The target is a VapC family toxin from a bacterial type II toxin-antitoxin system, and the starting design is an antibody Fv. All structures and binding outcomes here come from computation, with no experimental measurement behind them.

Target sequence: MKKYFIDTNYFLRFFLKEEKKQFDIIYSLFQKGINKEVKLFTSVVVFFEIYWVLSSFYKKKKNKIIEFLKKILKLNFIEFENRLILEEAVNFFQKFNLDLEDCYNLAYAKLKKANQFATFDQILNKLSAENLR

Starting design: VH: EVQLVESGGGLVQPGGSLRLSCAASGFTLSSYLMSWVRQAPGKGLEWVASILTRYGLTDYADSVKGRFTISADTSKNTAYLQMNSLRAEDTAVYYCARAQFFGAAYALWGQGTLVTVSS VL: DIQMTQSPSSLSASVGDRVTITCRASQDISSRLAWYQQKPGKAPKLLIYSASRLQSGVPSRFSGSGSGTDFTLTISSLQPEDFATYYCQQYYNFPWTFGQGTKVEIK

Folding the sequences together gives this model.
Amino acid sequence: MKKYFIDTNYFLRFFLKEEKKQFDIIYSLFQKGINKEVKLFTSVVVFFEIYWVLSSFYKKKKNKIIEFLKKILKLNFIEFENRLILEEAVNFFQKFNLDLEDCYNLAYAKLKKANQFATFDQILNKLSAENLR
Amino acid sequence: EVQLVESGGGLVQPGGSLRLSCAASGFTLSSYLMSWVRQAPGKGLEWVASILTRYGLTDYADSVKGRFTISADTSKNTAYLQMNSLRAEDTAVYYCARAQFFGAAYALWGQGTLVTVSS
Amino acid sequence: DIQMTQSPSSLSASVGDRVTITCRASQDISSRLAWYQQKPGKAPKLLIYSASRLQSGVPSRFSGSGSGTDFTLTISSLQPEDFATYYCQQYYNFPWTFGQGTKVEIK
């Protein structure tokens, strides 16, 4: 069974539908993944890159970015590195004035049952104390 | 040694054109967000344009849309700013800058190249 | 577009003084804020990124704080080489926008 690593542009072109030819290619591959004819997987780095592109180039507001990221995480036929931690990170991103990277680290620290962040960031220090107890 | 070197500035009449170059060394340009930032004499910093070559993404300040084009030649590891229909208000030092990581702040800047648009 | 309002526009200070510069965004930019130092005839130099993180090679007397819309750059003990113009910049979405600058001058 062939394995495909799904890059950032595949997610962007699929959901934003800006280029029909590319969308059709991606749709066909995703159908093969749904039908278990191929394995599809991606990384945490791609997830963060999607976030950055949506905010900077596409100028999406935070609530729209959260909607988009949740849709991506619902693609159950695609294996995500640390999917559950990514889901919690998006929940923290919705709740707090933290960048998604910090939200991921907070979610990861919570999963690992950390008692506190070792950080010089006063806001992150306060939020970790409140959320890791 | 990681660096950016701008060139191509000069004196030009209103309505004229110039092409600025930003030669990158010590890193692969296509992997980073590259931008042009300008500073008019005695004024603050103004973002002009950005390119992320890996994903084919560009964006421009409203003041330059339709007149300026940012591009990159990955075989020469060089970014470009094609400036057409130049106006007096485009007079500035033009800096090339590289984002630190995934669209972050600019940790690497060139020395700047002066563009003067005057009759 | 996200507007960045910097305060004050200029200040006079002596070596050893504590200097505070503020920056306000017109909308929530999370922690996507940078501070730059610029000396005459030179390119800007990055001091702080992600609102509070010190860039490599920058002295520890520089610090940043804030999230959302209100941000602060602090120089705990001003040195002779710190007389310069300081800019904040948001990098939340394009167009990237800078504050108008704060000139720190010798008193």
């Amino acid at each position: 069974m062939k394995k495909y690593f799904i890059d950032t542009n595949y997610f962007l072109r699929f959901f934003l539908k800006e280029e029909k030819k590319q969308f059709d290619i991606i749709y066909s591959l995703f159908q093969k993944g749904i039908n278990k004819e191929v394995k599809l997987f991606t990384s945490v780095v791609v997830f963060f890159e999607i976030y950055w592109v949506l905010s900077s180039f596409y100028k999406k507001k935070k609530n729209k970015i959260i909607e988009f990221l949740k849709k991506i995480l619902k693609l159950n036929f695609i294996e995500f590195e640390n999917r559950l931690i990514l889901e919690e990170a998006v929940n923290f991103f919705q709740k707090f004035n933290l960048d998604l990277e910090d939200c991921y680290n907070l979610a990861y620290a919570k999963l690992k049952k950390a008692n506190q962040f070792a950080t010089f960031d006063q806001i992150l220090n306060k939020l970790s104390a409140e959320n890791l107890r | 040694e990681v660096q950016l070197v701008e060139s191509g500035g000069g004196l030009v009449q209103p309505g004229g054109s110039l092409r600025l170059s930003c030669a990158a060394s010590g890193f692969t340009l296509s992997s980073y967000l590259m931008s042009w930032v300008r500073q008019a004499p005695g004024k603050g910093l103004e973002w002009v344009a950005s390119i992320l070559t890996r994903y084919g993404l560009t964006d421009y300040a409203d003041s330059v849309k339709g007149r300026f084009t940012i591009s990159a030649d990955t075989s020469k590891n060089t970014a470009y700013l094609q400036m057409n229909s130049l106006r007096a208000e485009d007079t500035a030092v033009y800096y090339c800058a590289r984002a630190q990581f995934f669209g972050a702040a600019y940790a690497l800047w060139g020395q700047g190249t002066l563009v003067t648009v005057s009759s | 577009d996200i507007q960045m309002t910097q305060s004050p526009s200029s200040l006079s200070a002596s070596v050893g003084d504590r200097v505070t510069i503020t920056c306000r965004a017109s909308q929530d930019i999370s922690s996507r804020l940078a501070w730059y130092q610029q000396k005459p005839g030179k390119a800007p130099k990055l001091l702080i990124y992600s609102a509070s993180r010190l860039q490599s090679g920058v002295p520890s007397r520089f610090s940043g704080s804030g999230s959302g819309t209100d941000f602060t750059l602090t120089i705990s003990s001003l040195q002779p080489e710190d007389f310069a113009t300081y800019y904040c910049q948001q990098y939340y979405n394009f167009p990237w926008t800078f504050g108008q600058g704060t000139k720190v001058e010798i008193k």

Numbering is sequential along each chain. Binder residues are marked HC (heavy chain) or LC (light chain), and unmarked residues belong to the target.

The Fv sits over the helix running from E49 to F57. HC L33 and HC L52 pack against W52 and F57, while HC Y55 reaches T8, N9 and E49. The third LC loop lies along S55, S56 and K59. Salt bridges join LC R32 to D99, LC R53 to D102 and HC D59 to K59. A script chooses the substitutions, each made on the running best and compared with it.

## Variant 1: LC position 95

LC P95->W, in CDR-L3, scores below the starting design. The proline only grazes K59, and with tryptophan no reliable pose emerges. Proline may hold the loop in a shape that presents its neighbours to the target.

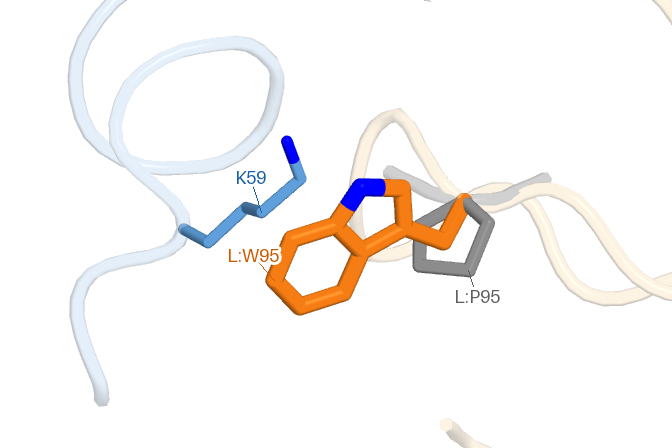
LC P95->W near K59, with the old side chain gray, the new one orange and the target's residues blue. Throughout, dashed lines are the polar contacts of just the one model drawn; the description keeps to bonds found in a majority of the models.

## Variant 2: HC position 103

HC G103->Y, in CDR-H3, leaves predicted affinity about level. Glycine lies at the margin of W52, and tyrosine finds no stable partner. HC A104 now packs on W52 while LC S52 loses its hydrogen bond to D121, so gains and losses may cancel. The substitution is not kept.

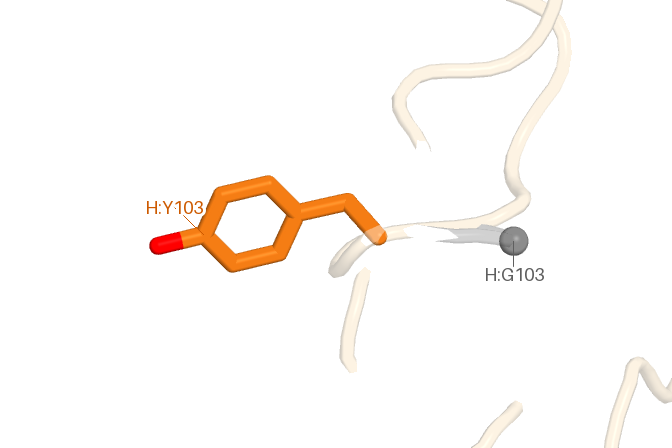
HC G103->Y, with the old binder laid onto the new pose and no target residue close enough to draw.

## Variant 3: LC position 30

With LC S30->I, in CDR-L1, the modelled interface improves. Serine's hydrogen bond to the D99 backbone gives way to packing against K62, F93 and L98. Those residues offer nonpolar surface, including the lysine's hydrocarbon stem, which isoleucine probably covers better. This becomes the running best.

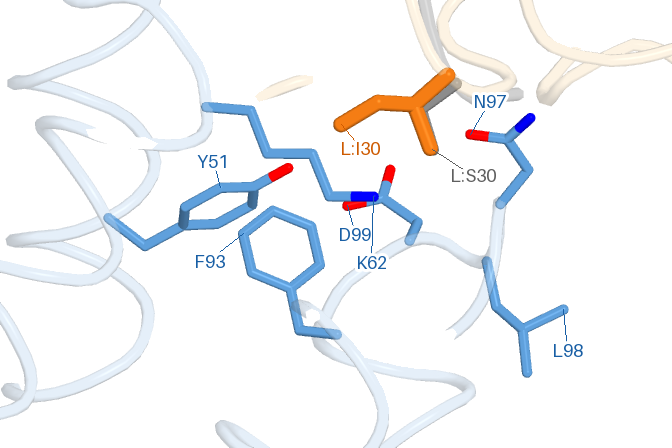
LC S30->I among Y51, K62, F93, N97, L98 and D99.

## Variant 4: LC position 32

The predicted effect of LC R32->F, also in CDR-L1, is negative. Arginine forms a salt bridge with D99 and a hydrogen bond to Y51, and packs against both. Phenylalanine retains only the Y51 packing, which suggests that a ring cannot make up for the lost polar contacts.

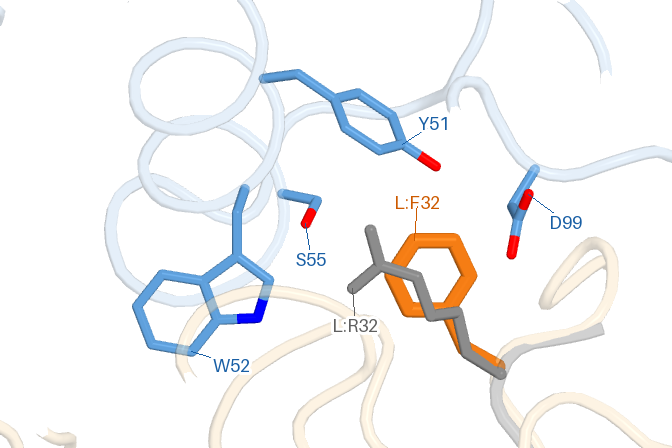
LC R32->F beside Y51, W52, S55 and D99.

## Variant 5: LC position 30

Predicted affinity falls with LC I30->Q. Glutamine merely brushes the patch where isoleucine packs on K62, F93 and L98, and the salt bridge from HC D59 to K59 also disappears. A flexible, polar side chain seems poorly suited to this surface, so isoleucine stays.

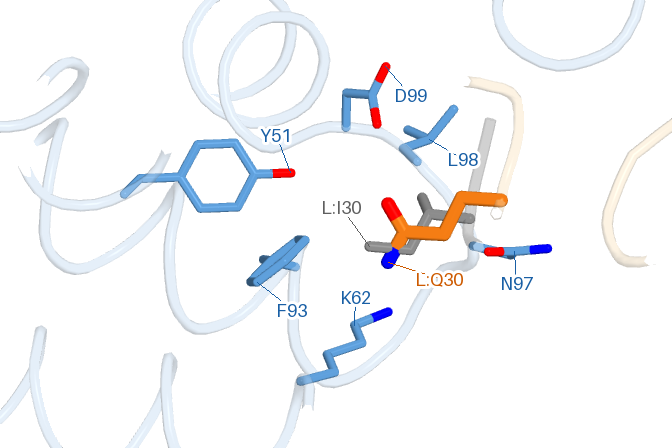
LC I30->Q near K62, F93, L98 and D99.

## Variant 6: HC position 33

HC L33->G, in CDR-H1, is predicted to diminish binding. Leucine rests against W52 and F57, whereas glycine makes no lasting contact. Removing the side chain altogether probably leaves a gap beside these rings and may also loosen the backbone.

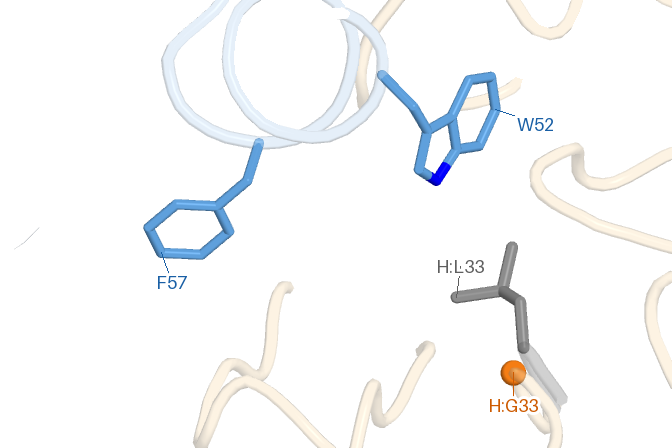
HC L33->G beside W52 and F57.

## Variant 7: HC position 104

HC A104->S, in CDR-H3, scores about the same as the running best and is set aside. Both residues only skim W52, and the added hydroxyl gains no partner on the target.

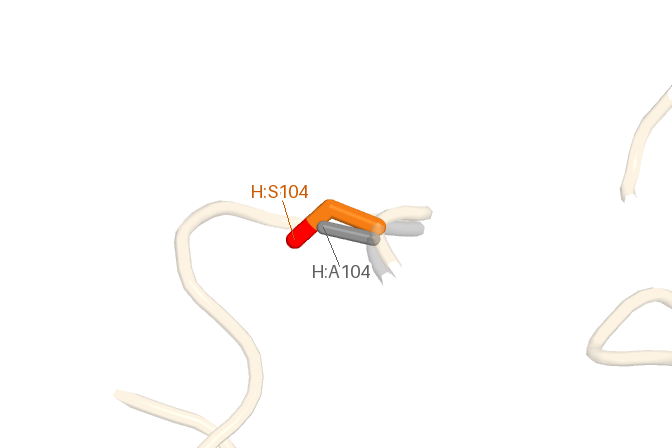
HC A104->S, with no target residue close enough to draw.

## Variant 8: LC position 94

The modelled interface deteriorates sharply with LC F94->P, in CDR-L3. Phenylalanine packs on S56 and F57, and its backbone hydrogen-bonds to K59 and to the S56 backbone. The proline variant has no dependable pose. Proline removes the aromatic ring and the backbone NH while constraining the loop, and any of these changes could contribute.

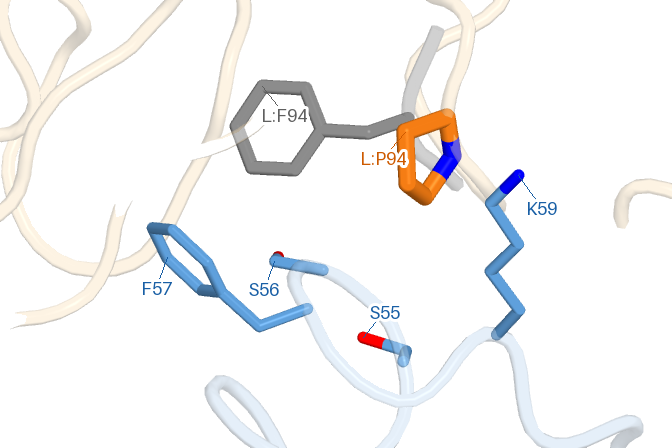
LC F94->P beside S55, S56, F57 and K59.

## Variant 9: HC position 55

HC Y55->L, in CDR-H2, is predicted to boost binding. Tyrosine packs on T8 and N9 and hydrogen-bonds to E49, while leucine packs on T8 and E49 without that bond. The smaller side chain may fit more snugly, though CDR-L3 contacts also shift and the cause is uncertain. The leucine is carried forward with LC I30.

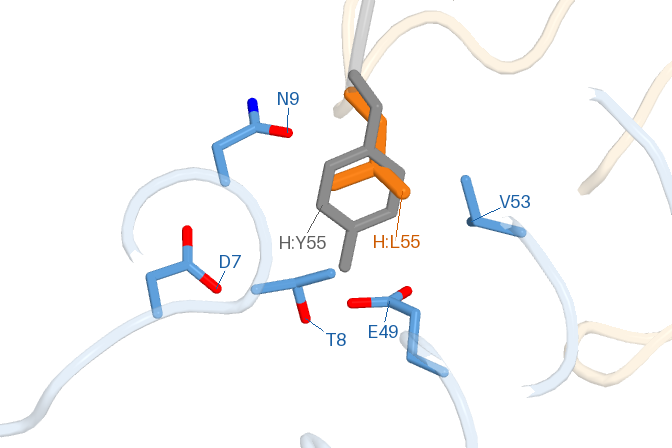
HC Y55->L near D7, T8, N9, E49 and V53.

## Variant 10: LC position 92

Predicted affinity holds steady with LC Y92->A, in CDR-L3. Tyrosine packs on S55 and hydrogen-bonds to S55 and the backbones of S56, K60 and K62. Alanine keeps only the bond from its own backbone to S55. The lost contacts do not explain so neutral a result, and the running best retains tyrosine.

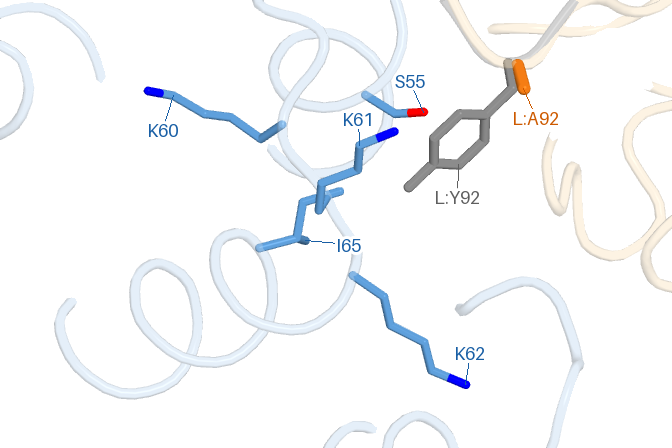
LC Y92->A near S55, K60, K61, K62 and I65.

## Variant 11: LC position 32

LC R32->F, now made alongside HC L55, scores below the running best. Phenylalanine again packs on Y51 but gives up the hydrogen bond to it and the D99 salt bridge. New packing between LC Y92 and I65 apparently does not compensate.

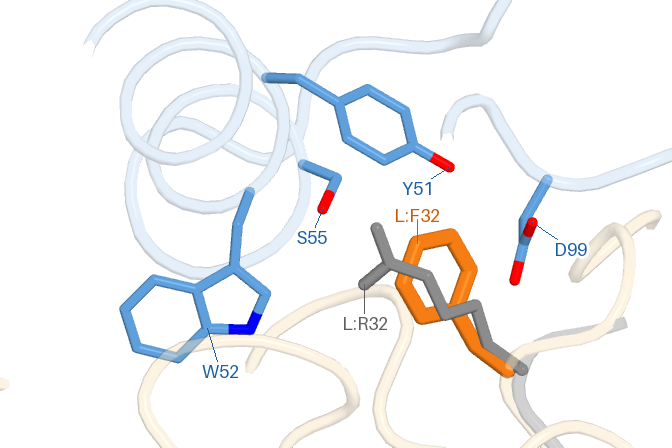
LC R32->F with Y51, W52, S55 and D99 drawn.

## Variant 12: HC position 59

The predicted effect of HC D59->E, in CDR-H2, is neutral. Both acids pack on F57, and neither forms a salt bridge with K59 in this comparison. The extra length appears to offer nothing, and aspartate remains.

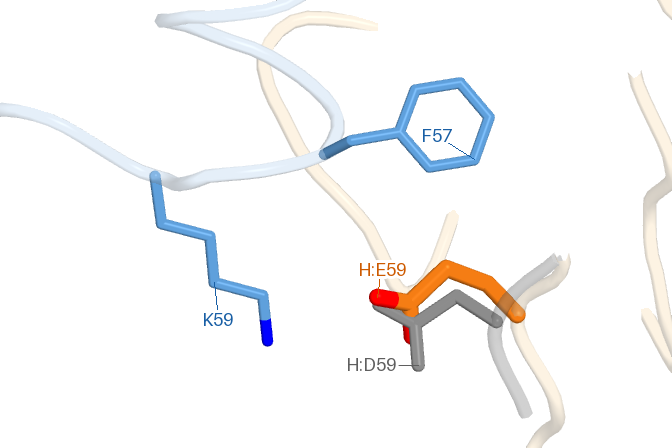
HC D59->E beside F57 and K59.

## Variant 13: LC position 30

With LC I30->V, the modelled interface is about as good as before. The shorter valine packs on D99 instead of K62, F93 and L98. Given the serine and glutamine results, branched hydrophobic character may matter more than the exact partners. Isoleucine is retained.

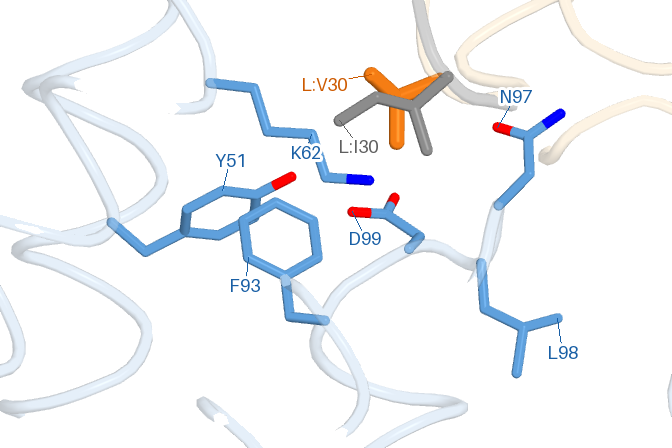
LC I30->V near K62, F93, L98 and D99.

## Variant 14: HC position 33

HC L33->A makes little difference to predicted affinity and is not adopted. Alanine keeps the packing on W52 but loses F57, while HC L57 gains contact with Y58. Since glycine scores below leucine here, even a methyl group may suffice to cover W52 or steady the backbone.

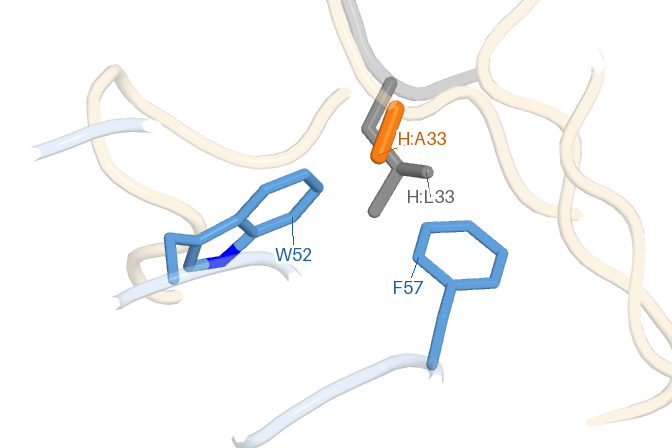
HC L33->A beside W52 and F57.

## Variant 15: HC position 102

Predicted affinity rises with HC F102->P, in CDR-H3. Phenylalanine packs on V45, F48 and E49, whereas proline lies against W52 and F57. HC F101 also moves onto W52, as HC L33 and HC L52 lose contact with it. Proline probably reshapes the loop and sets its nonpolar ring against the aromatic pair. The substitution joins the running best.

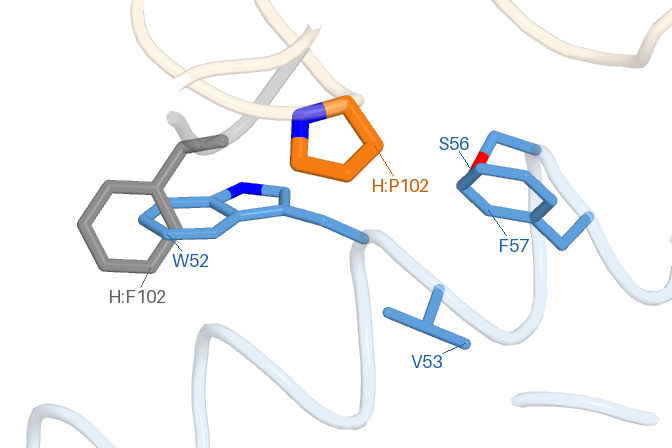
HC F102->P near W52, V53, S56 and F57, with the old binder laid onto the new pose.

## Variant 16: LC position 32

The modelled interface deteriorates with LC R32->L. Arginine hydrogen-bonds to Y51 and S55 and pairs with D99, but leucine has only a glancing contact with Y51 and D99. As with phenylalanine, the likely cost is the loss of a long, positively charged hydrogen-bond donor.

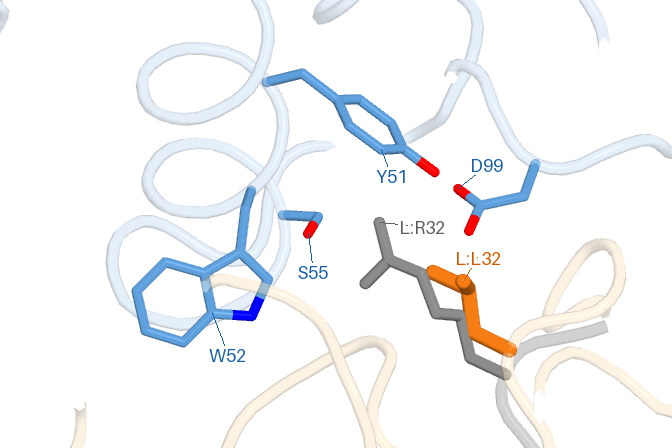
LC R32->L beside Y51, W52, S55 and D99.

## The final design and the target's preferences

The best design overall is variant 15, which combines LC S30->I, HC Y55->L and HC F102->P. It scores far above the starting design, and its interface is predicted with confidence.

Final design: VH: EVQLVESGGGLVQPGGSLRLSCAASGFTLSSYLMSWVRQAPGKGLEWVASILTRLGLTDYADSVKGRFTISADTSKNTAYLQMNSLRAEDTAVYYCARAQFPGAAYALWGQGTLVTVSS VL: DIQMTQSPSSLSASVGDRVTITCRASQDIISRLAWYQQKPGKAPKLLIYSASRLQSGVPSRFSGSGSGTDFTLTISSLQPEDFATYYCQQYYNFPWTFGQGTKVEIK

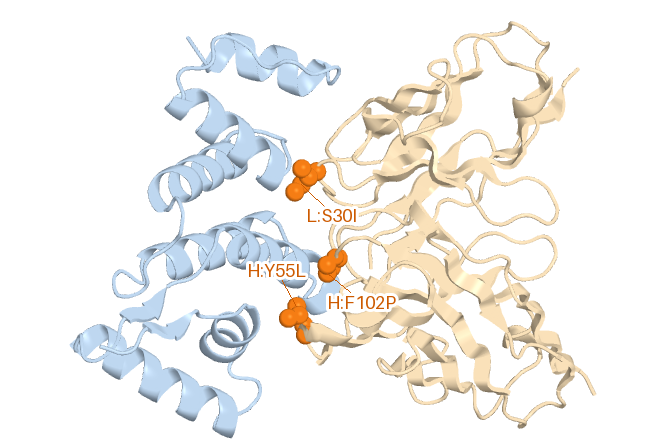
The whole final complex, with the target pale blue, the binder pale orange and the side chains that differ from the start as orange spheres.

The predictions favor nonpolar cover for the target's W52 and F57, supplied here by HC P102 and HC F101, with HC L33, HC L52, HC L57 and LC F94 gathered around F57. At the flanks, they favor a branched hydrophobic residue at LC 30, near F93, L98 and D99, and leucine over tyrosine at HC 55, against T8 and E49.

The acidic D99 appears to call for arginine at LC 32, which also reaches Y51 and S55. Salt bridges from HC R54 to E49 and from LC R53 to D102 and D121 fit that pattern, though neither position is tested. CDR-L3 is best left with LC F94 and LC P95, preserving its backbone contacts with S55 and S56.

The changes tried at HC 59, HC 103, HC 104 and LC 92 are tolerated without predicted gain, as is alanine at HC 33. The predictions argue against hydrophobic replacements for LC R32, serine or glutamine at LC 30, glycine at HC 33, tryptophan at LC 95 and, most strongly, proline at LC 94.